Q: The target is a HEAT repeat domain-containing protein from Nitrospira sp., possibly just one domain of it: MRSVFFIVVGIFFGGCDSYTSPHQQFFEKPPDVQASEIHHYPLDEQISLMILGMQQEPPQNGLVAEVAKNGEVVLPTLLHRLPIVEDEHQLGAILYCLLEIDLRHYEWKNDPKYVPLLQQELAKMTDSALRQEATRAVLSGAASHSNFEKRPSD

The starting design is a 79-residue minibinder: MSEEKKEKYRKIVEEFNEEAGANVEFTDELIKILSEPSGFGIFRVIVRLYVVLIDLGIDKEESYRLLQKVADKISEVKQ

The predicted pose of the binder on its target:
Amino acid sequence: MRSVFFIVVGIFFGGCDSYTSPHQQFFEKPPDVQASEIHHYPLDEQISLMILGMQQEPPQNGLVAEVAKNGEVVLPTLLHRLPIVEDEHQLGAILYCLLEIDLRHYEWKNDPKYVPLLQQELAKMTDSALRQEATRAVLSGAASHSNFEKRPSD
Amino acid sequence: MSEEKKEKYRKIVEEFNEEAGANVEFTDELIKILSEPSGFGIFRVIVRLYVVLIDLGIDKEESYRLLQKVADKISEVKQ
Repeated sequence: MRSVFFIVVGIFFGGCDSYTSPHQQFFEKPPDVQASEIHHYPLDEQISLMILGMQQEPPQNGLVAEVAKNGEVVLPTLLHRLPIVEDEHQLGAILYCLLEIDLRHYEWKNDPKYVPLLQQELAKMTDSALRQEATRAVLSGAASHSNFEKRPSD
Repeated sequence: MSEEKKEKYRKIVEEFNEEAGANVEFTDELIKILSEPSGFGIFRVIVRLYVVLIDLGIDKEESYRLLQKVADKISEVKQ
């Protein structure tokens, strides 16, 4: 069993009421209850819960798929989170959720109206390594029909 | 990470390459990501493999099937 001793101590002392908040109680529930209840939260909080879920022991990786079930509706909220991700772990969760949406719920890579929003939010990212990883993930295949086959393009 | 786990992850990548027609290399970077104790490593790997499938022109339904298989196998090794 692994302990994340030093990170949690500072937060808990600083926020007694919030420490006993719904987030702690949410993750104490069984995974199937978590998957049902996450849909009752505002979209931005659903995204926070899916990220926090990956930090649980054991990780609650099923929450990302539940957030992705919102489909197109959650895309602007997910994309607005890109510039404020703190590390590659948060970025990975956001990108995986976007991937799940594209594959299962709404083909946003084939929708050219999202290309400007993708580029706009990517341009706000200040960490170059995170921006490069996000750019590769979200712009590959975006609004492109020539990528699948036609190789030689001319 | 144990040599036994490394070998299990290597086989997962090899099976992905065979099924997708890909040439993903089992690098030290991939090993480092998969060694992370959290579930975030799974997400990072799957996102990278999705880019590979896009570049290969694999259709969406087949891409989802391949990626879910890899995610499930990685999850089994981490347990």

Where do they meet?

A: On a mostly helical face of the target. The binder's helix 3 lies across target Met54, His89, Gly92, Leu95, Tyr96 and Leu99, with Glu88 and Arg136 nearby. Its helix 4 reaches target Leu103, Arg104 and Glu107. All structures and binding effects here are computed, not measured, and may be mistaken.

Q: Each round mutates the binder's parent sequence, the best so far. What about phenylalanine 40 to isoleucine, arginine 48 to isoleucine and aspartate 55 to leucine?

A: Phe40 rests against target Met54, Gln55 and His89; the other two have no stable contact. The variant comes out far behind in the prediction, with no reliable placement. Losing the ring may matter, as may losing two charges.

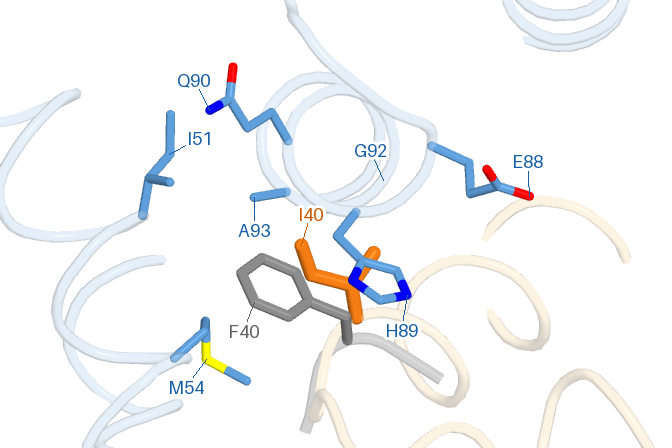
Phenylalanine 40 to isoleucine near target Met54 and His89, with the old side chain gray, the new orange and target residues blue. In every panel, a dashed line is a polar contact in that particular model; the discussion ignores those that don't recur across predictions.

Q: And phenylalanine 40 to tyrosine, arginine 44 to phenylalanine and lysine 78 to alanine?

A: Phe40 sits by target His89, Arg44 touches target Glu88, and Lys78 is free. The prediction puts this far behind. Tyr40 keeps target Met54 and His89, while Phe44 meets target Glu88, Gly92 and Glu133. Binder Glu36 loses its hydrogen bond to target His89. A ring may suit those acidic neighbours less than arginine does.

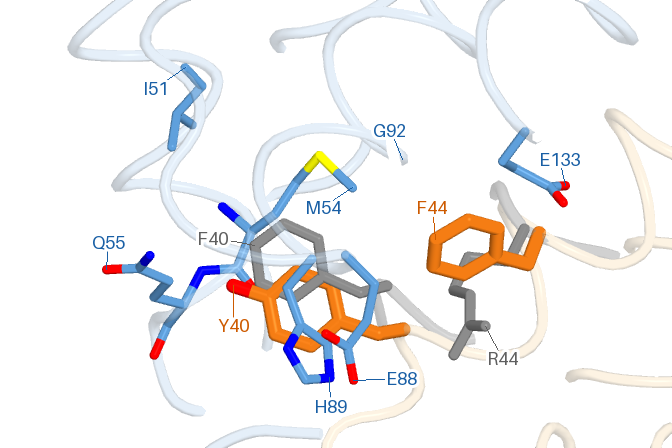
Phenylalanine 40 to tyrosine and arginine 44 to phenylalanine, near target His89, Glu88 and Glu133.

Q: Glutamate 36 to aspartate, phenylalanine 40 to methionine and arginine 44 to glutamate?

A: Glu36 hydrogen-bonds to target His89, which Phe40 also touches, and Arg44 meets target Glu88. This comes out far behind, without a dependable predicted pose. Glu44 would put acid beside acid, a plausible penalty.

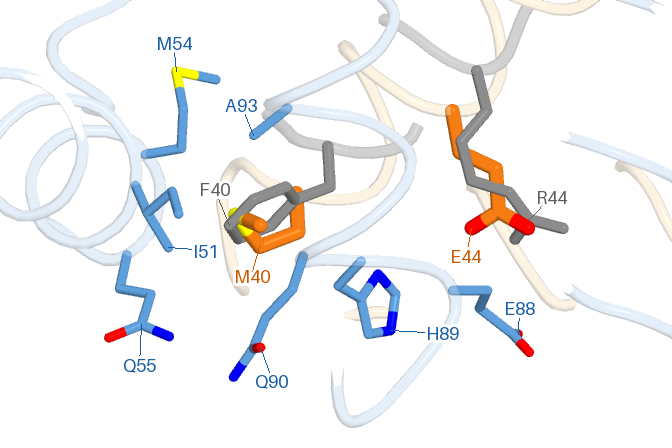
Phenylalanine 40 to methionine and arginine 44 to glutamate, near target Met54, Glu88 and His89.

Q: How do proline 37 to lysine, arginine 48 to tryptophan and glycine 57 to alanine fare?

A: None of the originals holds the target steadily. The variant falls behind in the prediction. The replacements find no partners, and binder Glu36 stops resting against target His89. The contacts explain little, though replacing proline and glycine could alter the binder's loops.

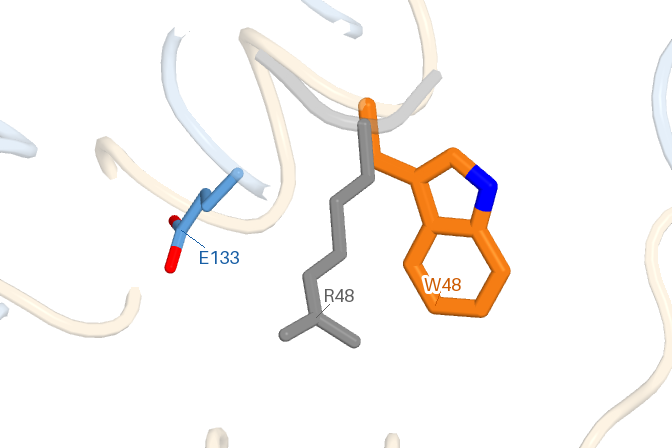
Arginine 48 to tryptophan near target Glu133.

Q: What of glutamate 18 to arginine, phenylalanine 40 to tyrosine and lysine 78 to tyrosine?

A: Only Phe40 is engaged, with target Met54, Gln55 and His89. This comes out ahead in the prediction, and all three mutations enter the parent sequence. The pose shifts: Tyr40 hydrogen-bonds to target Glu88 and touches His89, Gly92 and Leu130, while Tyr78 lies against target Pro59. Arg18 stays free. Binder Gly39 gains a backbone hydrogen bond with target Met54, and binder Ile42 reaches target Asn61 and Tyr96, though binder Glu36 releases target His89. The tyrosines may anchor this arrangement, but Tyr40 also appeared in a losing variant, so it cannot take sole credit.

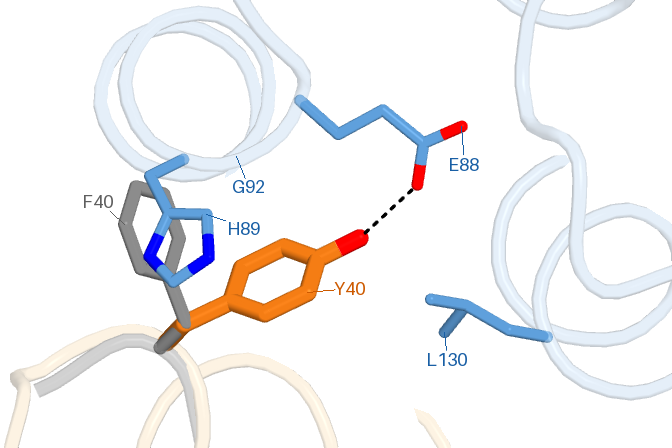
Phenylalanine 40 to tyrosine among target Glu88, His89, Gly92 and Leu130.

Q: From that parent, arginine 48 to glutamate, aspartate 55 to serine and lysine 60 to valine?

A: Each now forms salt bridges: Arg48 with target Glu133, Asp55 with target Arg136, and Lys60 with target Asp102 and Glu107. The result is far behind in the prediction, with no settled pose. Removing these charge pairs, and reversing the charge at 48, is the likely cause.

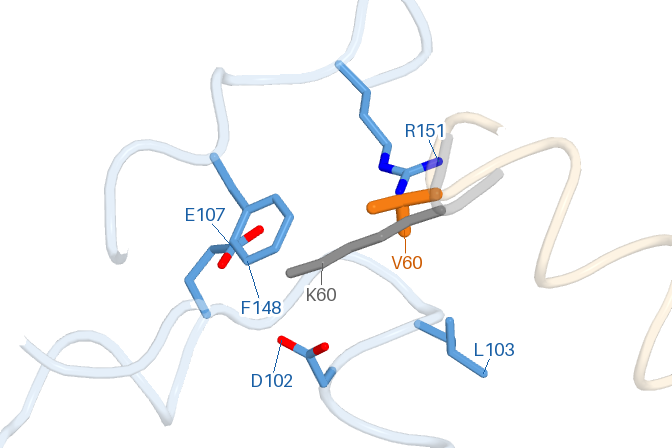
Lysine 60 to valine near target Asp102, Leu103 and Glu107.

Q: Tyrosine 40 to tryptophan, isoleucine 42 to valine and arginine 48 to lysine?

A: Tyr40 bonds to target Glu88, Ile42 touches target Pro59, Asn61 and Tyr96, and Arg48 pairs with target Glu133. These land far behind in the prediction. The binder shifts, Trp40 moves to target Met54, Gln55 and His89, and Val42 loses contact. Lys48 ends up near target Arg136, a like charge. Even conservative swaps seem able to spoil the fit.

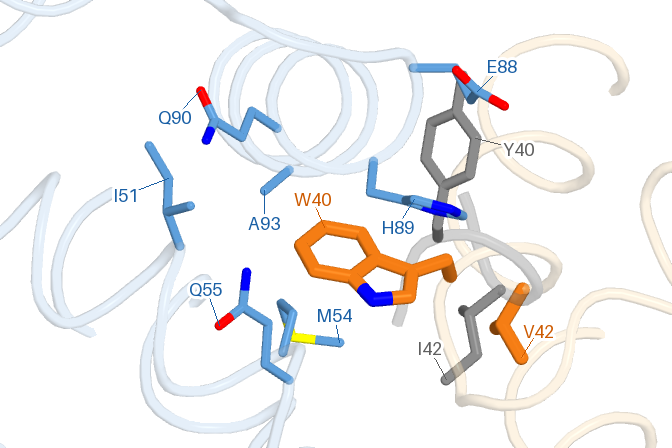
Tyrosine 40 to tryptophan and isoleucine 42 to valine, with target Met54, Gln55 and His89.

Q: Suppose we take arginine 44 to isoleucine, lysine 60 to glutamate and tyrosine 64 to glutamine?

A: Arg44 pairs with target Asp127, and Lys60 with target Asp102 and Glu107. Tyr64 lies on target Leu103 and hydrogen-bonds to Arg104. The variant comes out far behind, and the prediction cannot place it confidently. Glu60 would probably be repelled by the acids that lysine attracts.

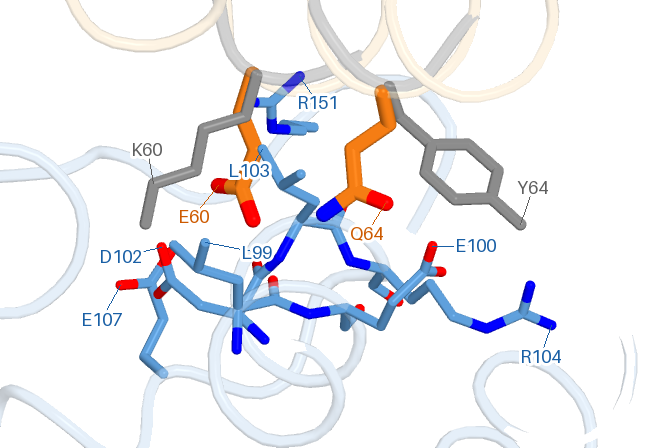
Lysine 60 to glutamate and tyrosine 64 to glutamine, near target Asp102, Arg104 and Glu107.

Q: And aspartate 55 to lysine, lysine 60 to phenylalanine and tyrosine 64 to glutamine?

A: Asp55 pairs with target Arg136, while Lys60 and Tyr64 flank target Leu103. The prediction leaves this far behind, with its position uncertain. Lys55 would face a positive charge, and Phe60 cannot form salt bridges; either could contribute.

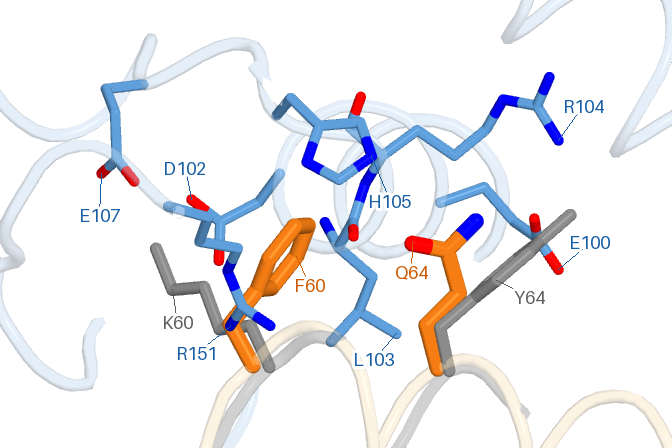
Lysine 60 to phenylalanine and tyrosine 64 to glutamine, near target Asp102, Leu103 and Arg104.

Q: Aspartate 55 to glutamine, glutamate 61 to aspartate and glutamine 68 to glutamate?

A: Asp55 bridges to target Arg136, Glu61 is free, and Gln68 grazes target Ala65 and Glu100. Together the mutations come out far behind in the prediction. No replacement holds the target, and the pose shifts, breaking the hydrogen bonds of binder Gly39 and Tyr40. The lost salt bridge may have helped keep helix 3 in register.

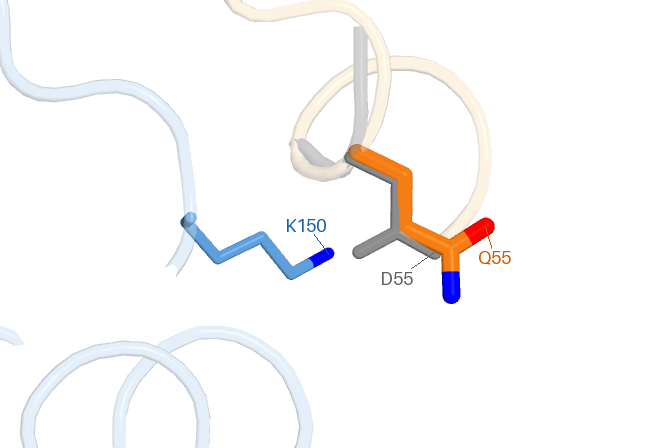
Aspartate 55 to glutamine, with target Lys150.

Q: What happens with arginine 44 to tyrosine, isoleucine 46 to arginine and tyrosine 50 to proline?

A: Arg44 pairs with target Asp127, Ile46 touches target Tyr96, and Tyr50 covers target Leu99, Leu103 and Ala137. This finishes far behind in the prediction, lacking a trustworthy pose. Proline has no backbone hydrogen to donate and may break helix 3.

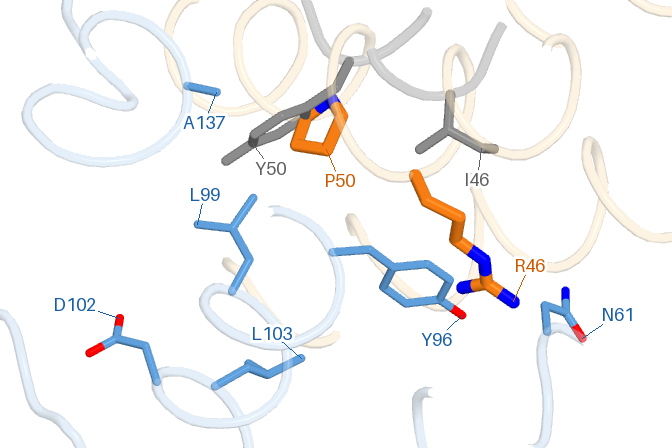
Tyrosine 50 to proline and isoleucine 46 to arginine, near target Tyr96, Leu99 and Leu103.

Q: Valine 51 to leucine, aspartate 55 to tryptophan and glutamine 79 to methionine?

A: Val51 fits against target Glu133 and Arg136, Asp55 pairs with that arginine, and Gln79 touches target Pro58. Far behind is where the prediction puts it, with no clear placement. Added bulk may crowd target Arg136 while removing its charge partner.

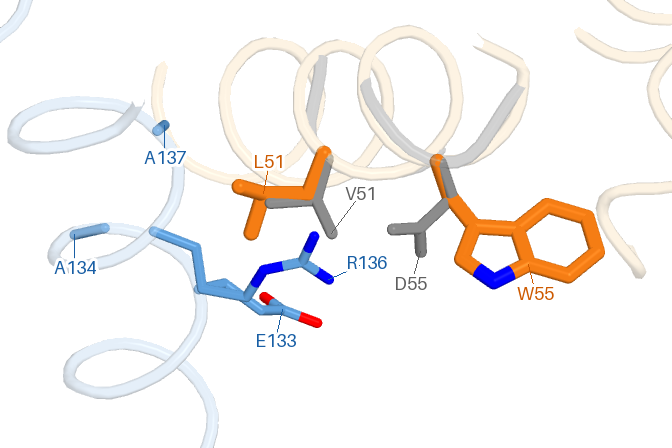
Valine 51 to leucine and aspartate 55 to tryptophan, near target Glu133 and Arg136.

Q: How about valine 47 to methionine, tyrosine 64 to isoleucine and serine 75 to leucine?

A: Val47 nestles against target Glu133, Ala134 and Ala137. Tyr64 hydrogen-bonds to target Arg104, and Ser75 to target Asn61 and the Pro59 backbone. The variant comes out far behind, with no convincing predicted pose. Methionine may be too long here, and neither other replacement has a hydroxyl for those bonds.

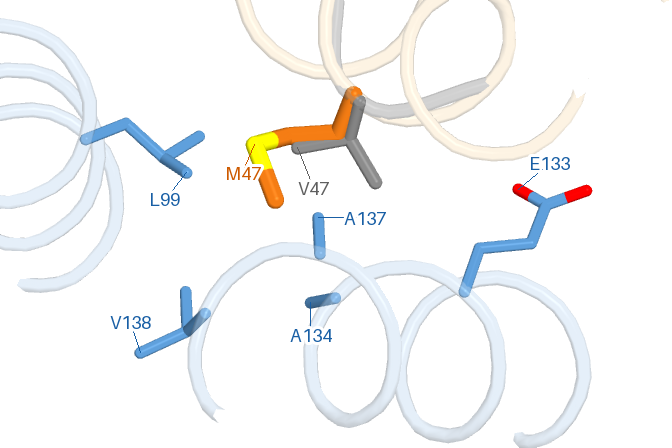
Valine 47 to methionine near target Glu133, Ala134 and Ala137.

Q: Phenylalanine 43 to tyrosine, arginine 48 to isoleucine and tyrosine 50 to tryptophan?

A: Phe43 lies over target Gly92, Leu95 and Tyr96, Arg48 pairs with target Glu133, and Tyr50 covers target Leu99, Leu103 and Ala137. In the prediction this comes out behind. The pose shifts: Tyr43 meets target Met54, Asn61 and Tyr96, and Trp50 meets target Leu99, Asp102, Trp108 and Lys109. Ile48 is unengaged, and binder Tyr40 loses its hydrogen bond. The larger side chains may displace helix 3.

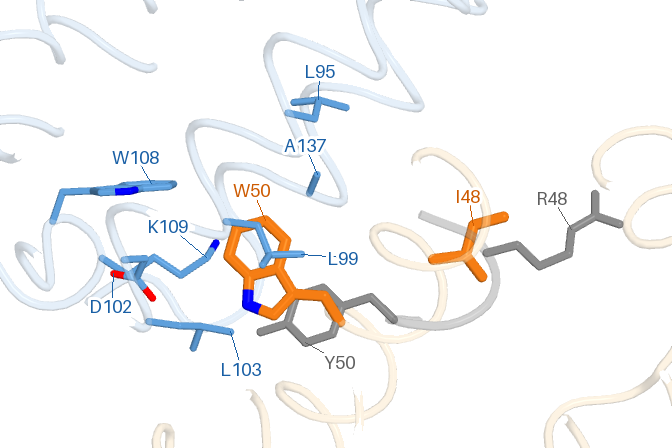
Tyrosine 50 to tryptophan and arginine 48 to isoleucine, with target Leu99, Trp108 and Lys109.

Q: And lysine 60 to arginine, glutamate 62 to arginine and leucine 67 to phenylalanine?

A: Lys60 pairs with target Asp102 and Glu107, Glu62 is free, and Leu67 brushes target Leu103. The prediction places this far behind. Arg60 keeps the salt bridges, Arg62 stays free, and Phe67 reaches target Tyr96 and Leu103. But the binder shifts, and its Gly39 and Tyr40 lose their hydrogen bonds. Local gains apparently fail to offset that movement.

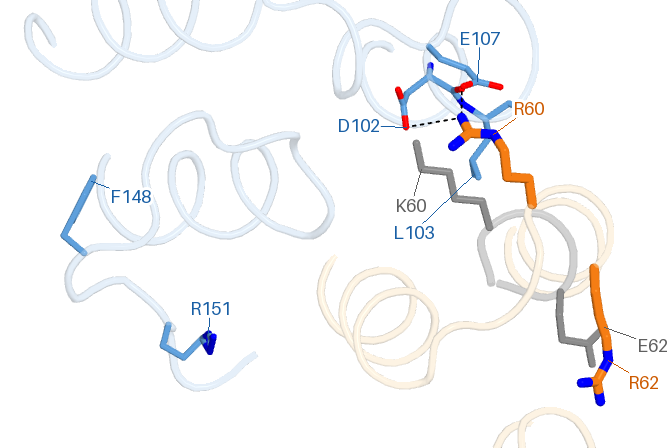
Lysine 60 to arginine and glutamate 62 to arginine, near target Asp102 and Glu107.

Q: What about glutamate 29 to aspartate, tyrosine 50 to arginine and alanine 71 to glycine?

A: Glu29 is free, Tyr50 covers target Leu99, Leu103 and Ala137, and Ala71 skims target Asn61 and Tyr96. This comes out ahead in the prediction, and all three join the parent sequence. Arg50 touches the same residues, presumably through its long hydrocarbon stem. Gly71 still only skims, and Asp29 stays free. The contacts do not explain the gain or single out a mutation.

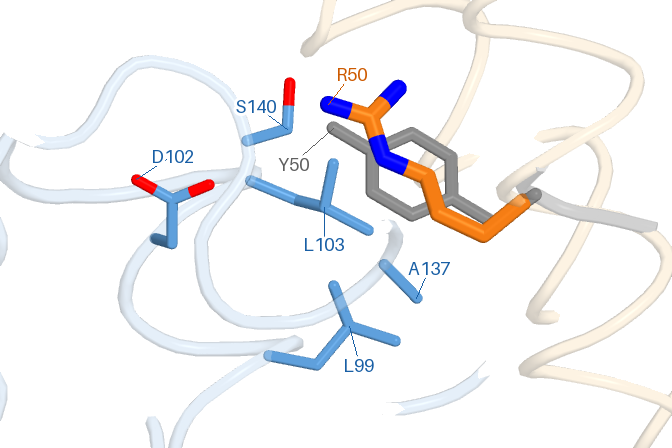
Tyrosine 50 to arginine near target Leu99, Leu103 and Ala137.

Q: Proline 37 to valine, phenylalanine 43 to serine and tyrosine 78 to valine?

A: Pro37 is free, Phe43 lies over target Gly92, Leu95 and Tyr96, and Tyr78 rests on target Pro59. The variant ends up far behind in the prediction. Val37 stays free, Ser43 no longer reaches target Leu95, and Val78 only grazes target Pro59. The pose shifts, and binder Tyr40 trades target Glu88 for Gln55. Removing two rings probably leaves too little packing.

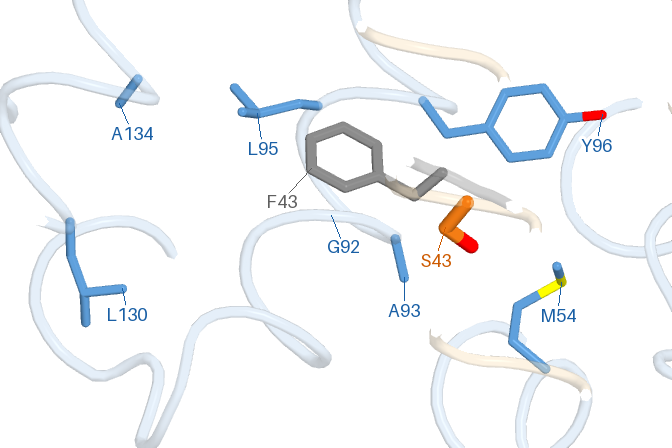
Phenylalanine 43 to serine near target Gly92, Leu95 and Tyr96.

Q: Which design is best overall?

A: The parent carrying Arg18, Asp29, Tyr40, Arg50, Gly71 and Tyr78. It comes out ahead of the start, with a confidently predicted interface: MSEEKKEKYRKIVEEFNREAGANVEFTDDLIKILSEPSGYGIFRVIVRLRVVLIDLGIDKEESYRLLQKVGDKISEVYQ

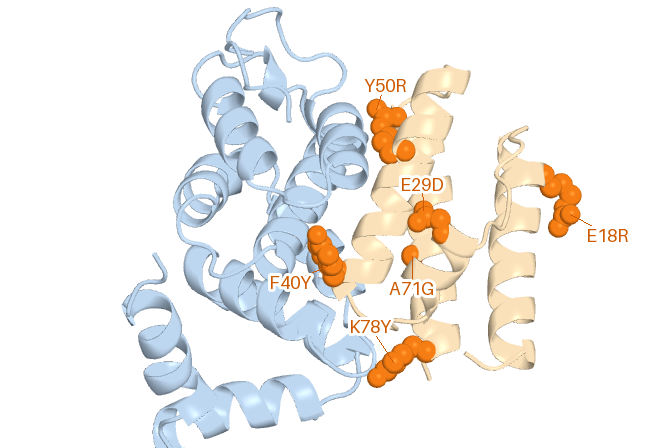
The final complex, with the target pale blue, the binder pale orange and side chains that differ from the start as orange spheres.

Q: So what does this target want from a binder?

A: The predictions favor a nonpolar core on the binder's helix 3: Ile42, Phe43 and Ile46 around target Tyr96, compact valines at 47 and 51, and a long side chain such as Arg50 across target Leu99 and Leu103. Binder Tyr40 bonds to target Glu88, a link lost in several shifted poses that fall behind.

Around that core they favor complementary charges: binder Arg44 with target Asp127, Arg48 with target Glu133, Asp55 with target Arg136, and Lys60 with target Asp102 and Glu107. On helix 4, they favor Tyr64 against target Leu103 and Arg104, a small hydroxyl at 75 for target Asn61, and a ring at 78 over target Pro59.

Since the mutations come in groups, each preference is an inference. The predictions argue against removing or reversing those charges, putting proline inside helix 3, shrinking Phe43, and adding bulk where the fit is already close.